# Case study: a helical minibinder against a DUF3168 domain-containing protein

The target is a DUF3168 domain-containing protein from *Dysgonomonas*, and the binder is a minibinder of 64 residues.

Target sequence: MKRSKIYKPLRDQAIVGMPYLQFRDLQKGQMSKPRENYPIPLPALFIEIGDVRFSNLLEHQQKGDVIISMYLYMDMVTDSFDTAELENETIELLDYMDDVFQTFEGFAVPGLTPLVRQTEYRPQYGARFIMFRVDFTTTLDSGKVNNNTIIDKPEPEITNNSKGYKF

Starting binder sequence: SAEREARLNRETDEMIAAMRNGEDVSYESFMALLHDIALAGPSMRPAGERLISEYVAYKKRKAQ

Folding the sequences together gives this model.
């Protein structure tokens, strides 16, 4: 299964569940590379499609596990003397963090099982942003292992060097 | 997860009490607790909203 066939449904689901996002793309470390020198408008969501790990099942079937990681980048919440702004920004932070789970939990990409949250990470602070990461696990059913043998080892990693896309 | 929620509710109550008593509560400690509450899930949202409201009131009192 091509990574672009996984990415597009996830991006479209982000549009539905997080319509306020100003930017959406495949994760390529864009926020850690200021020399690439285009301002990415926040809030932004980057989607990482991890390596597929295959395991053997009974009856010559394989199970391919993949981790899909959601990287939400948000503006810094400022400790402002404008208490209305502070209140709004902190409420917004809670809403945006909740929205990652609400948008993707149980979402089914064609050919994959519904996404299940595996790990949420404590937010990390950059110079001008807060980054929140959530990992989801899912499985692709690649059908049966070939009819000749049960394969004990996972297949090689599948990497897609697709160009980054803006929403 | 019941233990995590009980701990976070206790920490929230303690920080609110500190703010109401005029003790120093840093922005960093407030945000750290708020992040932990957010990570605990939707059942903890009321605690998060209460903590925000109390921190706002605390900032207003200190601005006088």
């Amino acid at each position: 299964m091509k990574r672009s066939k996984i990415y597009k449904p996830l991006r479209d689901q982000a549009i539905v569940g997080m319509p306020y996002l100003q930017f959406r793309d495949l994760q390529k470390g864009q926020m850690s590379k200021p020399r690439e020198n285009y301002p990415i408008p926040l809030p932004a969501l980057f989607i990482e499609i991890g390596d597929v790990r295959f395991s053997n099942l009974l009856e010559h079937q394989q199970k391919g596990d993949v981790i899909i990681s959601m990287y939400l980048y948000m503006d810094m919440v400022t400790d402002s003397f404008d208490t209305a702004e502070l209140e709004n920004e902190t409420i917004e932070l809670l809403d945006y963090m909740d929205d990652v789970f609400q948008t993707f939990e149980g979402f089914a990409v064609p050919g994959l099982t519904p996404l299940v949250r595996q790990t949420e990470y404590r937010p990390q602070y950059g110079a001008r942003f807060i980054m929140f990461r959530v990992d989801f696990t899912t499985t692709l059913d690649s059908g049966k292992v070939n009819n000749n043998t049960i394969i004990d080892k996972p297949e090689p990693e599948i990497t897609n060097n697709s160009k980054g896309y803006k929403f | 997860s019941a233990e995590r929620e009980a701990r976070l509710n206790r920490e929230t109550d303690e920080m609110i009490a500190a703010m109401r008593n005029g003790e120093d509560v840093s922005y960093e400690s407030f945000m750290a607790l708020l992040h932990d509450i957010a990570l605990a899930g939707p059942s903890m949202r009321p605690a998060g909203e209460r903590l925000i409201s109390e921190y706002v009131a605390y900032k207003k009192r200190k601005a006088q």

The structures and the verdicts on binding given here all come from computation; none was measured at the bench.

## Trial 1: Y55->F

Y55 sat in the binder's third helix, where it hydrogen-bonded to the target's D79 and lay against L86. The mutation kept the aromatic ring but removed the hydroxyl.

Modeling suggested that, upon Y55->F, the binder lost a great deal of affinity for the target, so the starting design remained the incumbent. The model could not place the variant reliably, leaving no new contacts to read. Phenylalanine cannot make the side-chain hydrogen bond to D79, which may be part of the reason.

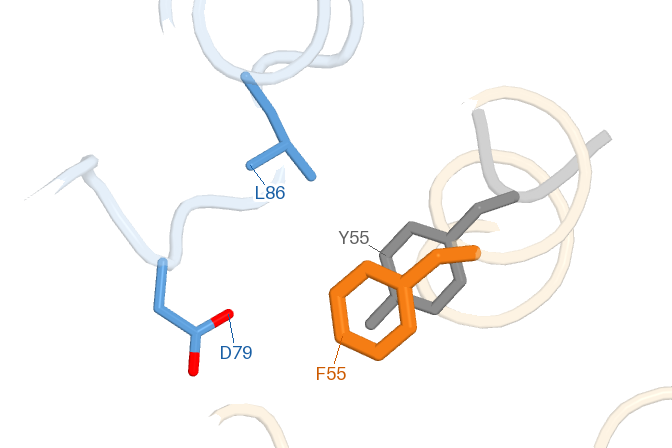
Close-up of Y55->F with the target's D79 and L86; the old side chain is gray, the new one orange and the target's residues blue. Dashes in these pictures mark polar contacts in a single prediction; the text follows the consensus of the predictions, so the two can differ.

## Trial 2: R45->K

R45, also in helix 3, formed salt bridges with two acidic target residues, D95 and D98, and rested against L94. Lysine preserved the positive charge on a differently shaped side chain.

With R45->K introduced, binding to the target was predicted to weaken severely, and the incumbent was retained. No dependable placement emerged. Since the charge was conserved, charge alone was probably not enough here; arginine's broader, flatter head group may matter.

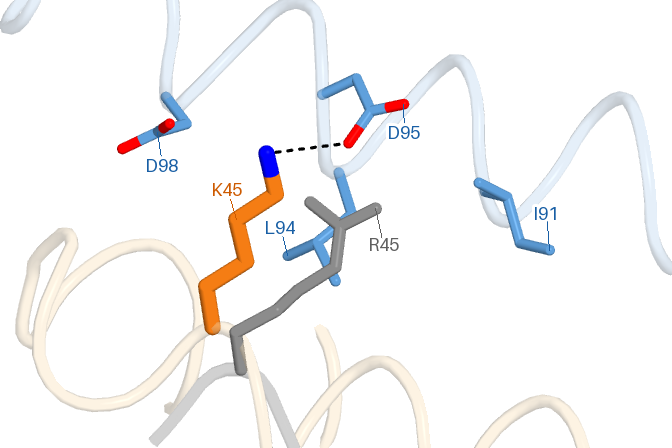
Close-up of R45->K with the target's I91, L94, D95 and D98.

## Trial 3: A38->V

A38 lay in helix 2, its small side chain against the target's M97. Valine added bulk while remaining nonpolar.

Due to A38->V, the interaction was badly undermined in the model, and the incumbent stood. The variant's position on the target was too uncertain to interpret. As polarity barely changed, the likelier problem was size: there may have been little spare room at this point.

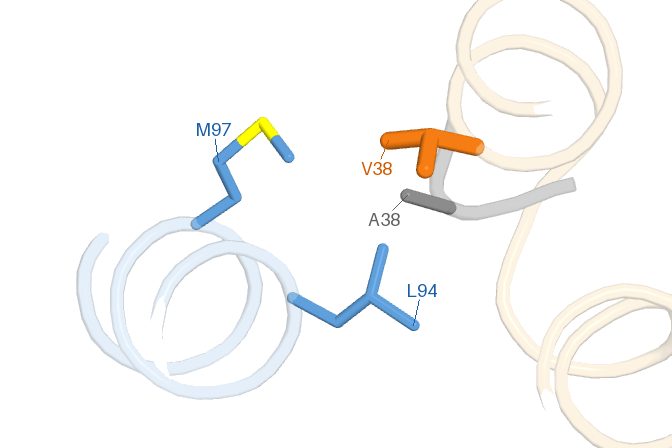
Close-up of A38->V with the target's L94 and M97.

## Trial 4: M31->F

M31, in helix 2, touched the target's V77. Phenylalanine replaced a flexible nonpolar chain with a rigid aromatic ring.

With M31->F, the binder was expected to bind the target far less avidly, so the incumbent was kept. This variant did yield a readable model, but the binder had shifted. F31 now met T90, L93, L94, M97, P123 and Y125, while the binder's Y27 lost its hydrogen bond to the backbone of V77 and its contact with D79, and L34 lost T90. The bulky ring probably fitted only by displacing its neighbors, so more contacts at one position did not mean a better interface.

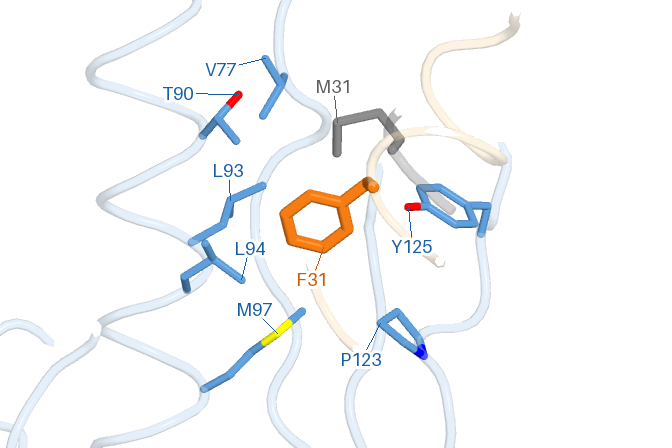
Close-up of M31->F with the target's V77, T90, L93, L94, M97, P123 and Y125.

## Trial 5: L34->F

L34, in the middle of helix 2, packed against T90 and L94 of the target. The mutation exchanged a compact aliphatic side chain for a larger aromatic one.

Modeling suggested that, upon L34->F, the binder lost much of its affinity for the target; the incumbent was unchanged. The model offered no trustworthy arrangement. Both side chains are hydrophobic, so the ring's size or shape is the more plausible culprit.

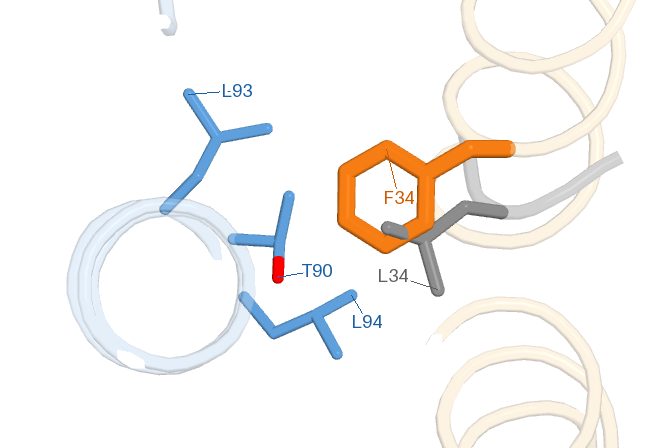
Close-up of L34->F with the target's T90, L93 and L94.

## Trial 6: I52->L

I52, in helix 3, nestled among the target's E87, T90, I91 and L94. Leucine has the same number of carbons, branched at a different point.

With I52->L introduced, binding to the target was predicted to weaken sharply, and the incumbent carried on. The variant could not be positioned with confidence. Nothing in the contacts explains so large an effect from so mild a change, although a sensitivity to side-chain shape is possible.

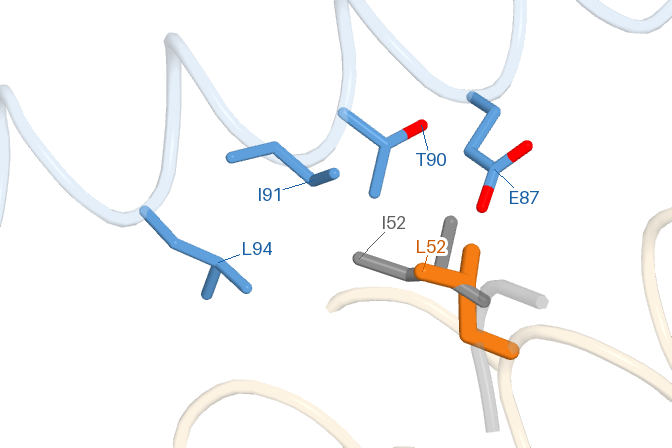
Close-up of I52->L with the target's E87, T90, I91 and L94.

## Trial 7: D36->K

D36, in helix 2, formed a salt bridge with the target's R122. Lysine reversed the charge.

Due to D36->K, the interaction was heavily undermined by the model's reckoning, and the incumbent held its place. No reliable placement was found. The likely reason is electrostatic: the mutation set a positive side chain where a negative one had paired with arginine.

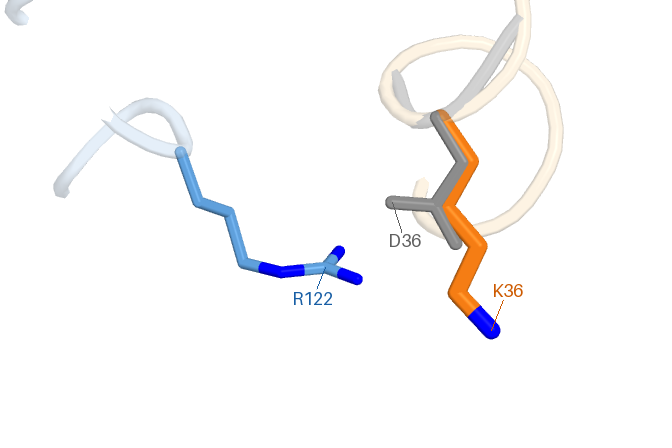
Close-up of D36->K with the target's R122, the variant laid onto the earlier design's pose.

## Trial 8: R45->I

This trial returned to R45, with its salt bridges to D95 and D98 and its contact with L94. Isoleucine could still offer a nonpolar surface, but no charge.

With R45->I, the binder was expected to bind the target much less avidly, so the incumbent stayed. Again the model was too unsure to show replacement contacts. Isoleucine cannot pair with the two aspartates, a probable cost. Together with R45->K, this suggests that the position needed arginine's charge and its shape.

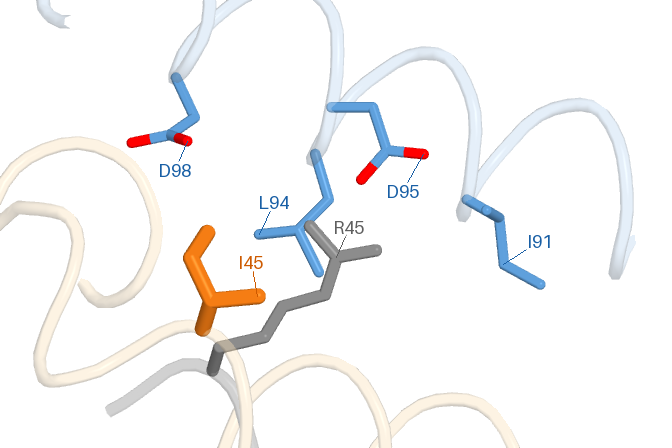
Close-up of R45->I with the target's I91, L94, D95 and D98.

## Trial 9: Y27->Q

Y27, near the start of helix 2, hydrogen-bonded to the backbone of the target's V77 and packed on V77, T78 and D79. Glutamine could still hydrogen-bond but lacked the aromatic ring.

Modeling suggested that, upon Y27->Q, the binder lost a large share of its affinity for the target, and the incumbent remained. No settled placement was obtained. Losing the broad aromatic surface is a plausible cause.

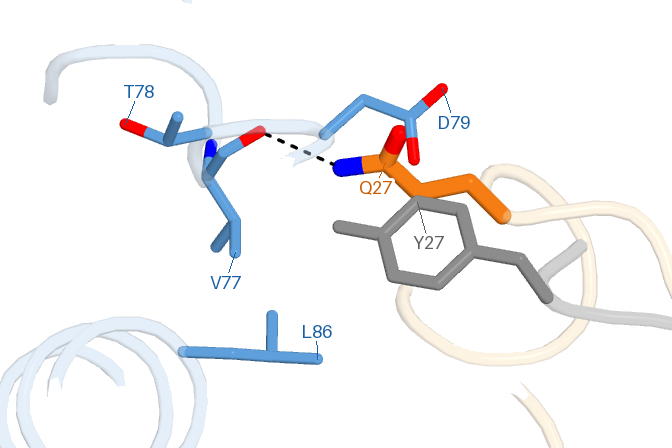
Close-up of Y27->Q with the target's V77, T78, D79 and L86.

## Trial 10: H35->L

H35, in helix 2, packed on L93, P123 and Y125 and hydrogen-bonded to Y125. Leucine gave up that hydrogen bond for a fully nonpolar side chain.

With H35->L introduced, binding to the target was predicted to improve, and the variant became the new incumbent. L35 touched L93, M97 and P123. Elsewhere, the binder's K59 gained a hydrogen bond to the backbone of D79, while R45 lost its salt bridge with D98. A greasy side chain probably suited these largely nonpolar neighbors better than histidine did.

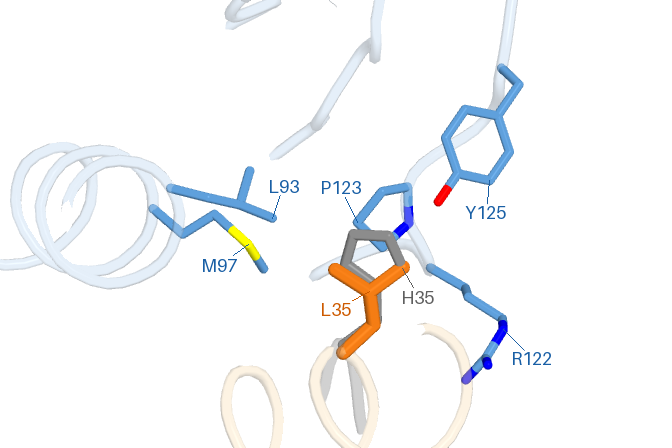
Close-up of H35->L with the target's L93, M97, R122, P123 and Y125.

## Trial 11: P42->R

P42, at the beginning of helix 3, had no steady contact with the target. Arginine introduced a long, positively charged side chain.

Due to P42->R, the interaction was reinforced in the model, and this design took over as the incumbent. R42 formed a salt bridge with D98 and packed on Q102, and the binder's I52 regained its contact with L94. The new charge pairing with D98 probably helped.

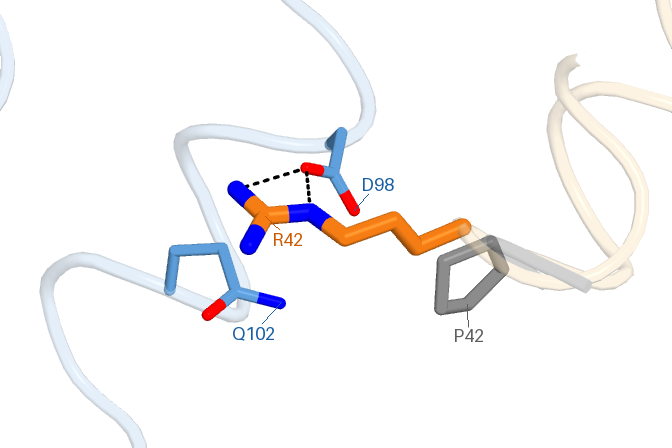
Close-up of P42->R with the target's D98 and Q102.

## Trial 12: D36->E

D36 still held its salt bridge with the target's R122. Glutamate kept the negative charge and lengthened the side chain.

With D36->E, the binder was expected to bind the target about as avidly as before, so the incumbent was not replaced. E36 made the same salt bridge. Nearby, the binder's M31 gained a contact with L93 as L35 lost one. Beside D36->K, this result suggests that negative charge mattered more here than exact length.

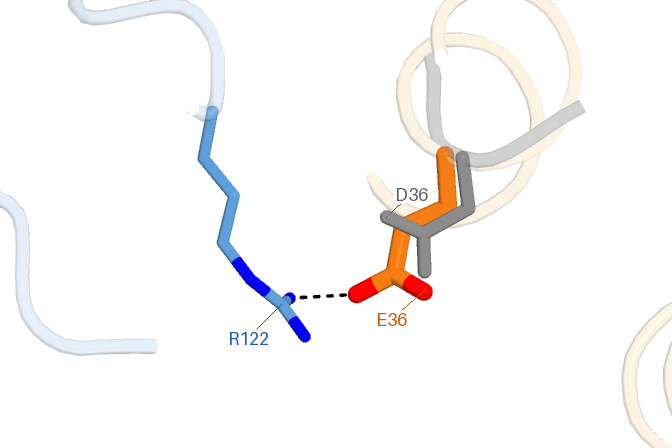
Close-up of D36->E with the target's R122.

## Trial 13: L39->A

L39, in helix 2, lay against the target's E120, R122 and F132. Alanine cut the side chain back to a single methyl group.

Modeling suggested that, upon L39->A, the binder gained affinity for the target, and the variant became the incumbent. A39 touched P123 and F132. At a distance, the binder's R4 formed a salt bridge with E120, and Y27 reached L86; in exchange, Y55 and K59 lost hydrogen bonds involving D79. The smaller side chain may have allowed a better overall fit, but the model cannot separate its direct effect from these wider adjustments.

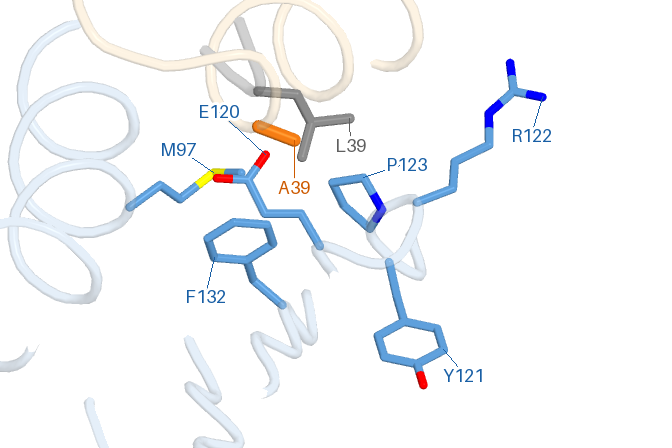
Close-up of L39->A with the target's M97, E120, Y121, R122, P123 and F132.

## Trial 14: A38->L

A38 now packed on both L94 and M97. Leucine was a larger nonpolar replacement than the valine tried earlier.

With A38->L introduced, binding to the target was predicted to weaken greatly, and the incumbent was kept. L38 touched the same two residues, but the binder's R4 lost its salt bridge with E120, Y27 lost L86 and L34 lost L94. As with valine, added bulk probably disturbed the fit.

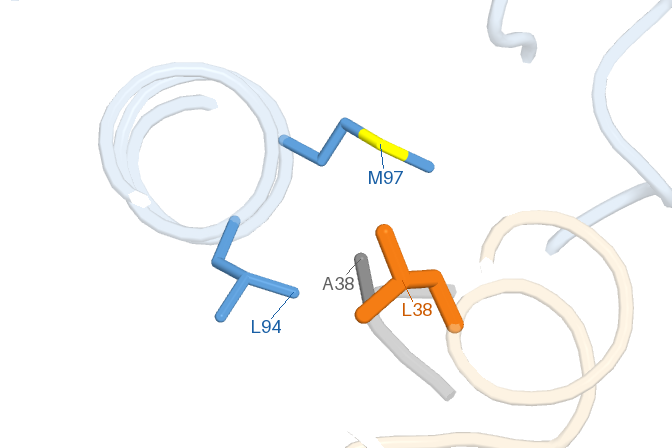
Close-up of A38->L with the target's L94 and M97.

## Trial 15: A40->T

A40, at the end of helix 2, made only a glancing contact with the target's E120. Threonine added a little size and a hydroxyl.

Due to A40->T, the interaction was essentially undisturbed in the model, and the incumbent remained. T40 only grazed R117 and E120. Y55 recovered its hydrogen bond to D79, while K59 lost one to the backbone of S80. The position probably lay too far out at the edge to count for much.

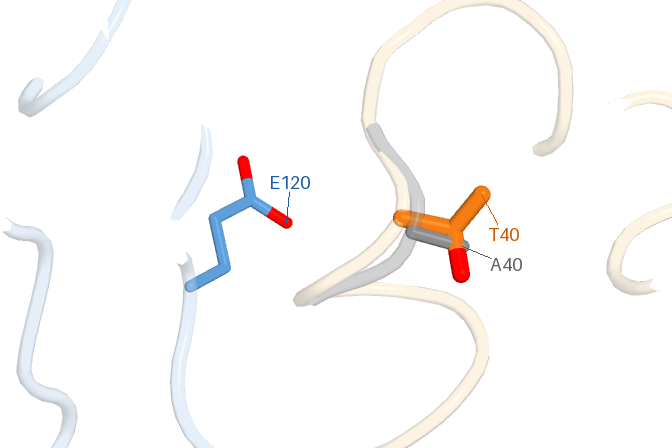
Close-up of A40->T with the target's E120.

## Trial 16: E49->F

E49, in helix 3, lay at the fringe of I91 and L94. Phenylalanine replaced its charge with a large hydrophobic ring.

With E49->F, the binder was expected to bind the target much as before, so the incumbent stood. F49 packed firmly on I91 and L94, but the binder's R45 lost its own contact with L94. That exchange may explain why the added hydrophobic surface brought no net benefit.

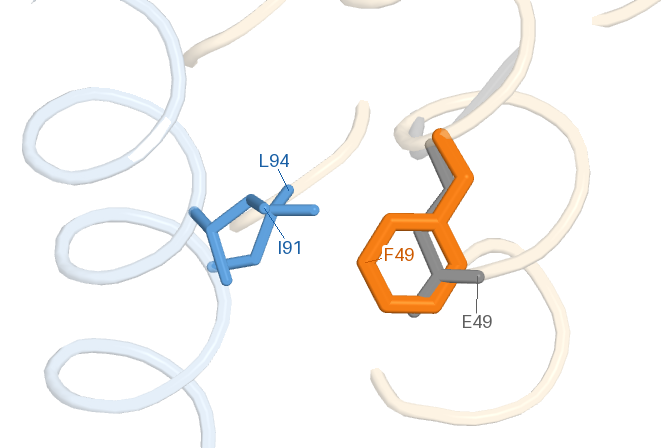
Close-up of E49->F with the target's I91 and L94.

## Trial 17: L34->N

L34 still packed on T90 and L94. Asparagine was smaller than phenylalanine, and polar.

Modeling suggested that, upon L34->N, the binder lost affinity for the target by a wide margin, leaving the incumbent in place. N34 hydrogen-bonded to T90, but the binder shifted, and the R4 salt bridge with E120 disappeared along with the contacts of F30 with T90 and M31 with V77. One polar contact probably could not replace leucine's hydrophobic packing.

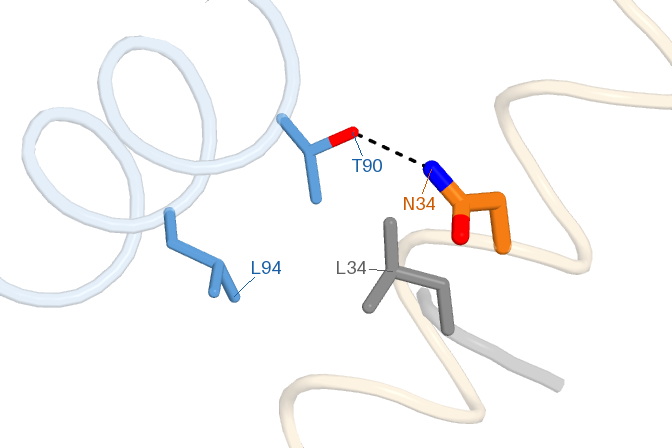
Close-up of L34->N with the target's T90 and L94.

## Trial 18: I52->E

I52 packed on E87, T90, I91 and L94. Glutamate put a negative charge into this mostly nonpolar setting.

With I52->E introduced, binding to the target was predicted to weaken drastically, and the incumbent was retained. The model gave no dependable placement. Burying a charge against I91 and L94, close to the target's own negative E87, was probably unfavorable.

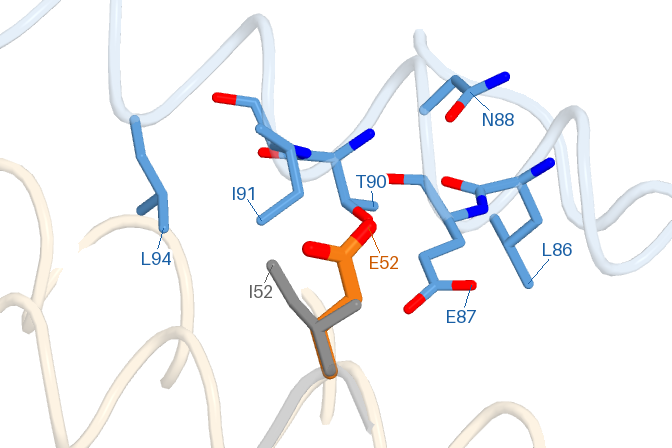
Close-up of I52->E with the target's L86, E87, N88, T90, I91 and L94, the variant laid onto the earlier design's pose.

## The final design

The best design was the one reached at L39->A, which also carried H35->L and P42->R. It was predicted to bind far better than the starting binder, with a confidently modeled interface.

Final binder sequence: SAEREARLNRETDEMIAAMRNGEDVSYESFMALLLDIAAAGRSMRPAGERLISEYVAYKKRKAQ

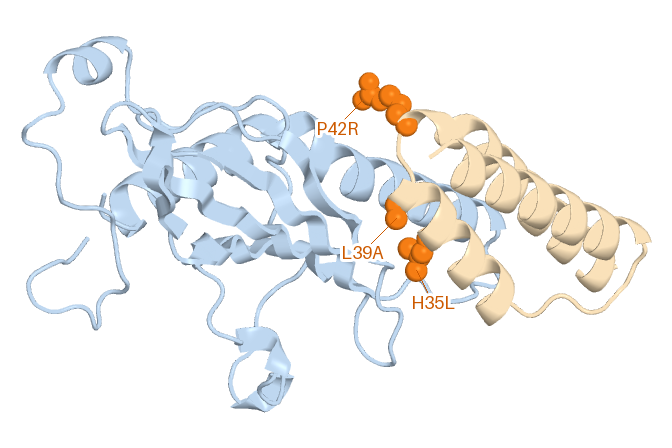
The whole final complex, with the target in pale blue, the binder in pale orange and the side chains that differ from the start as orange spheres.

## What this target wants from a binder

The predictions favor a nonpolar core on the binder's second and third helices. L34 and I52 carry it against the target's T90, I91 and L94; every replacement tried at either position was costly, whether polar or merely a different hydrophobic shape. Leucine is favored over histidine at position 35, near M97 and P123. Small side chains are favored at 38, where both larger residues failed, and at 39, though the gain there came with wider adjustments.

Around this core, charges should complement the target's. Arginine is favored at 45 and 42, facing D95 and D98, and lysine did not substitute at 45. An acidic residue is favored at 36, opposite R122, where aspartate and glutamate fared alike. Tyrosine is favored at 27, near V77, and at 55, beside L86. The hydroxyl of Y55 is a less certain matter: its loss was costly at the start, yet the final design does without the hydrogen bond to D79.

The predictions advise against reversing the charge opposite R122, placing a charge at 52, or adding bulk at 31 or 38. They also caution against counting contacts: several variants gained new ones and were still predicted to bind no better, or much worse.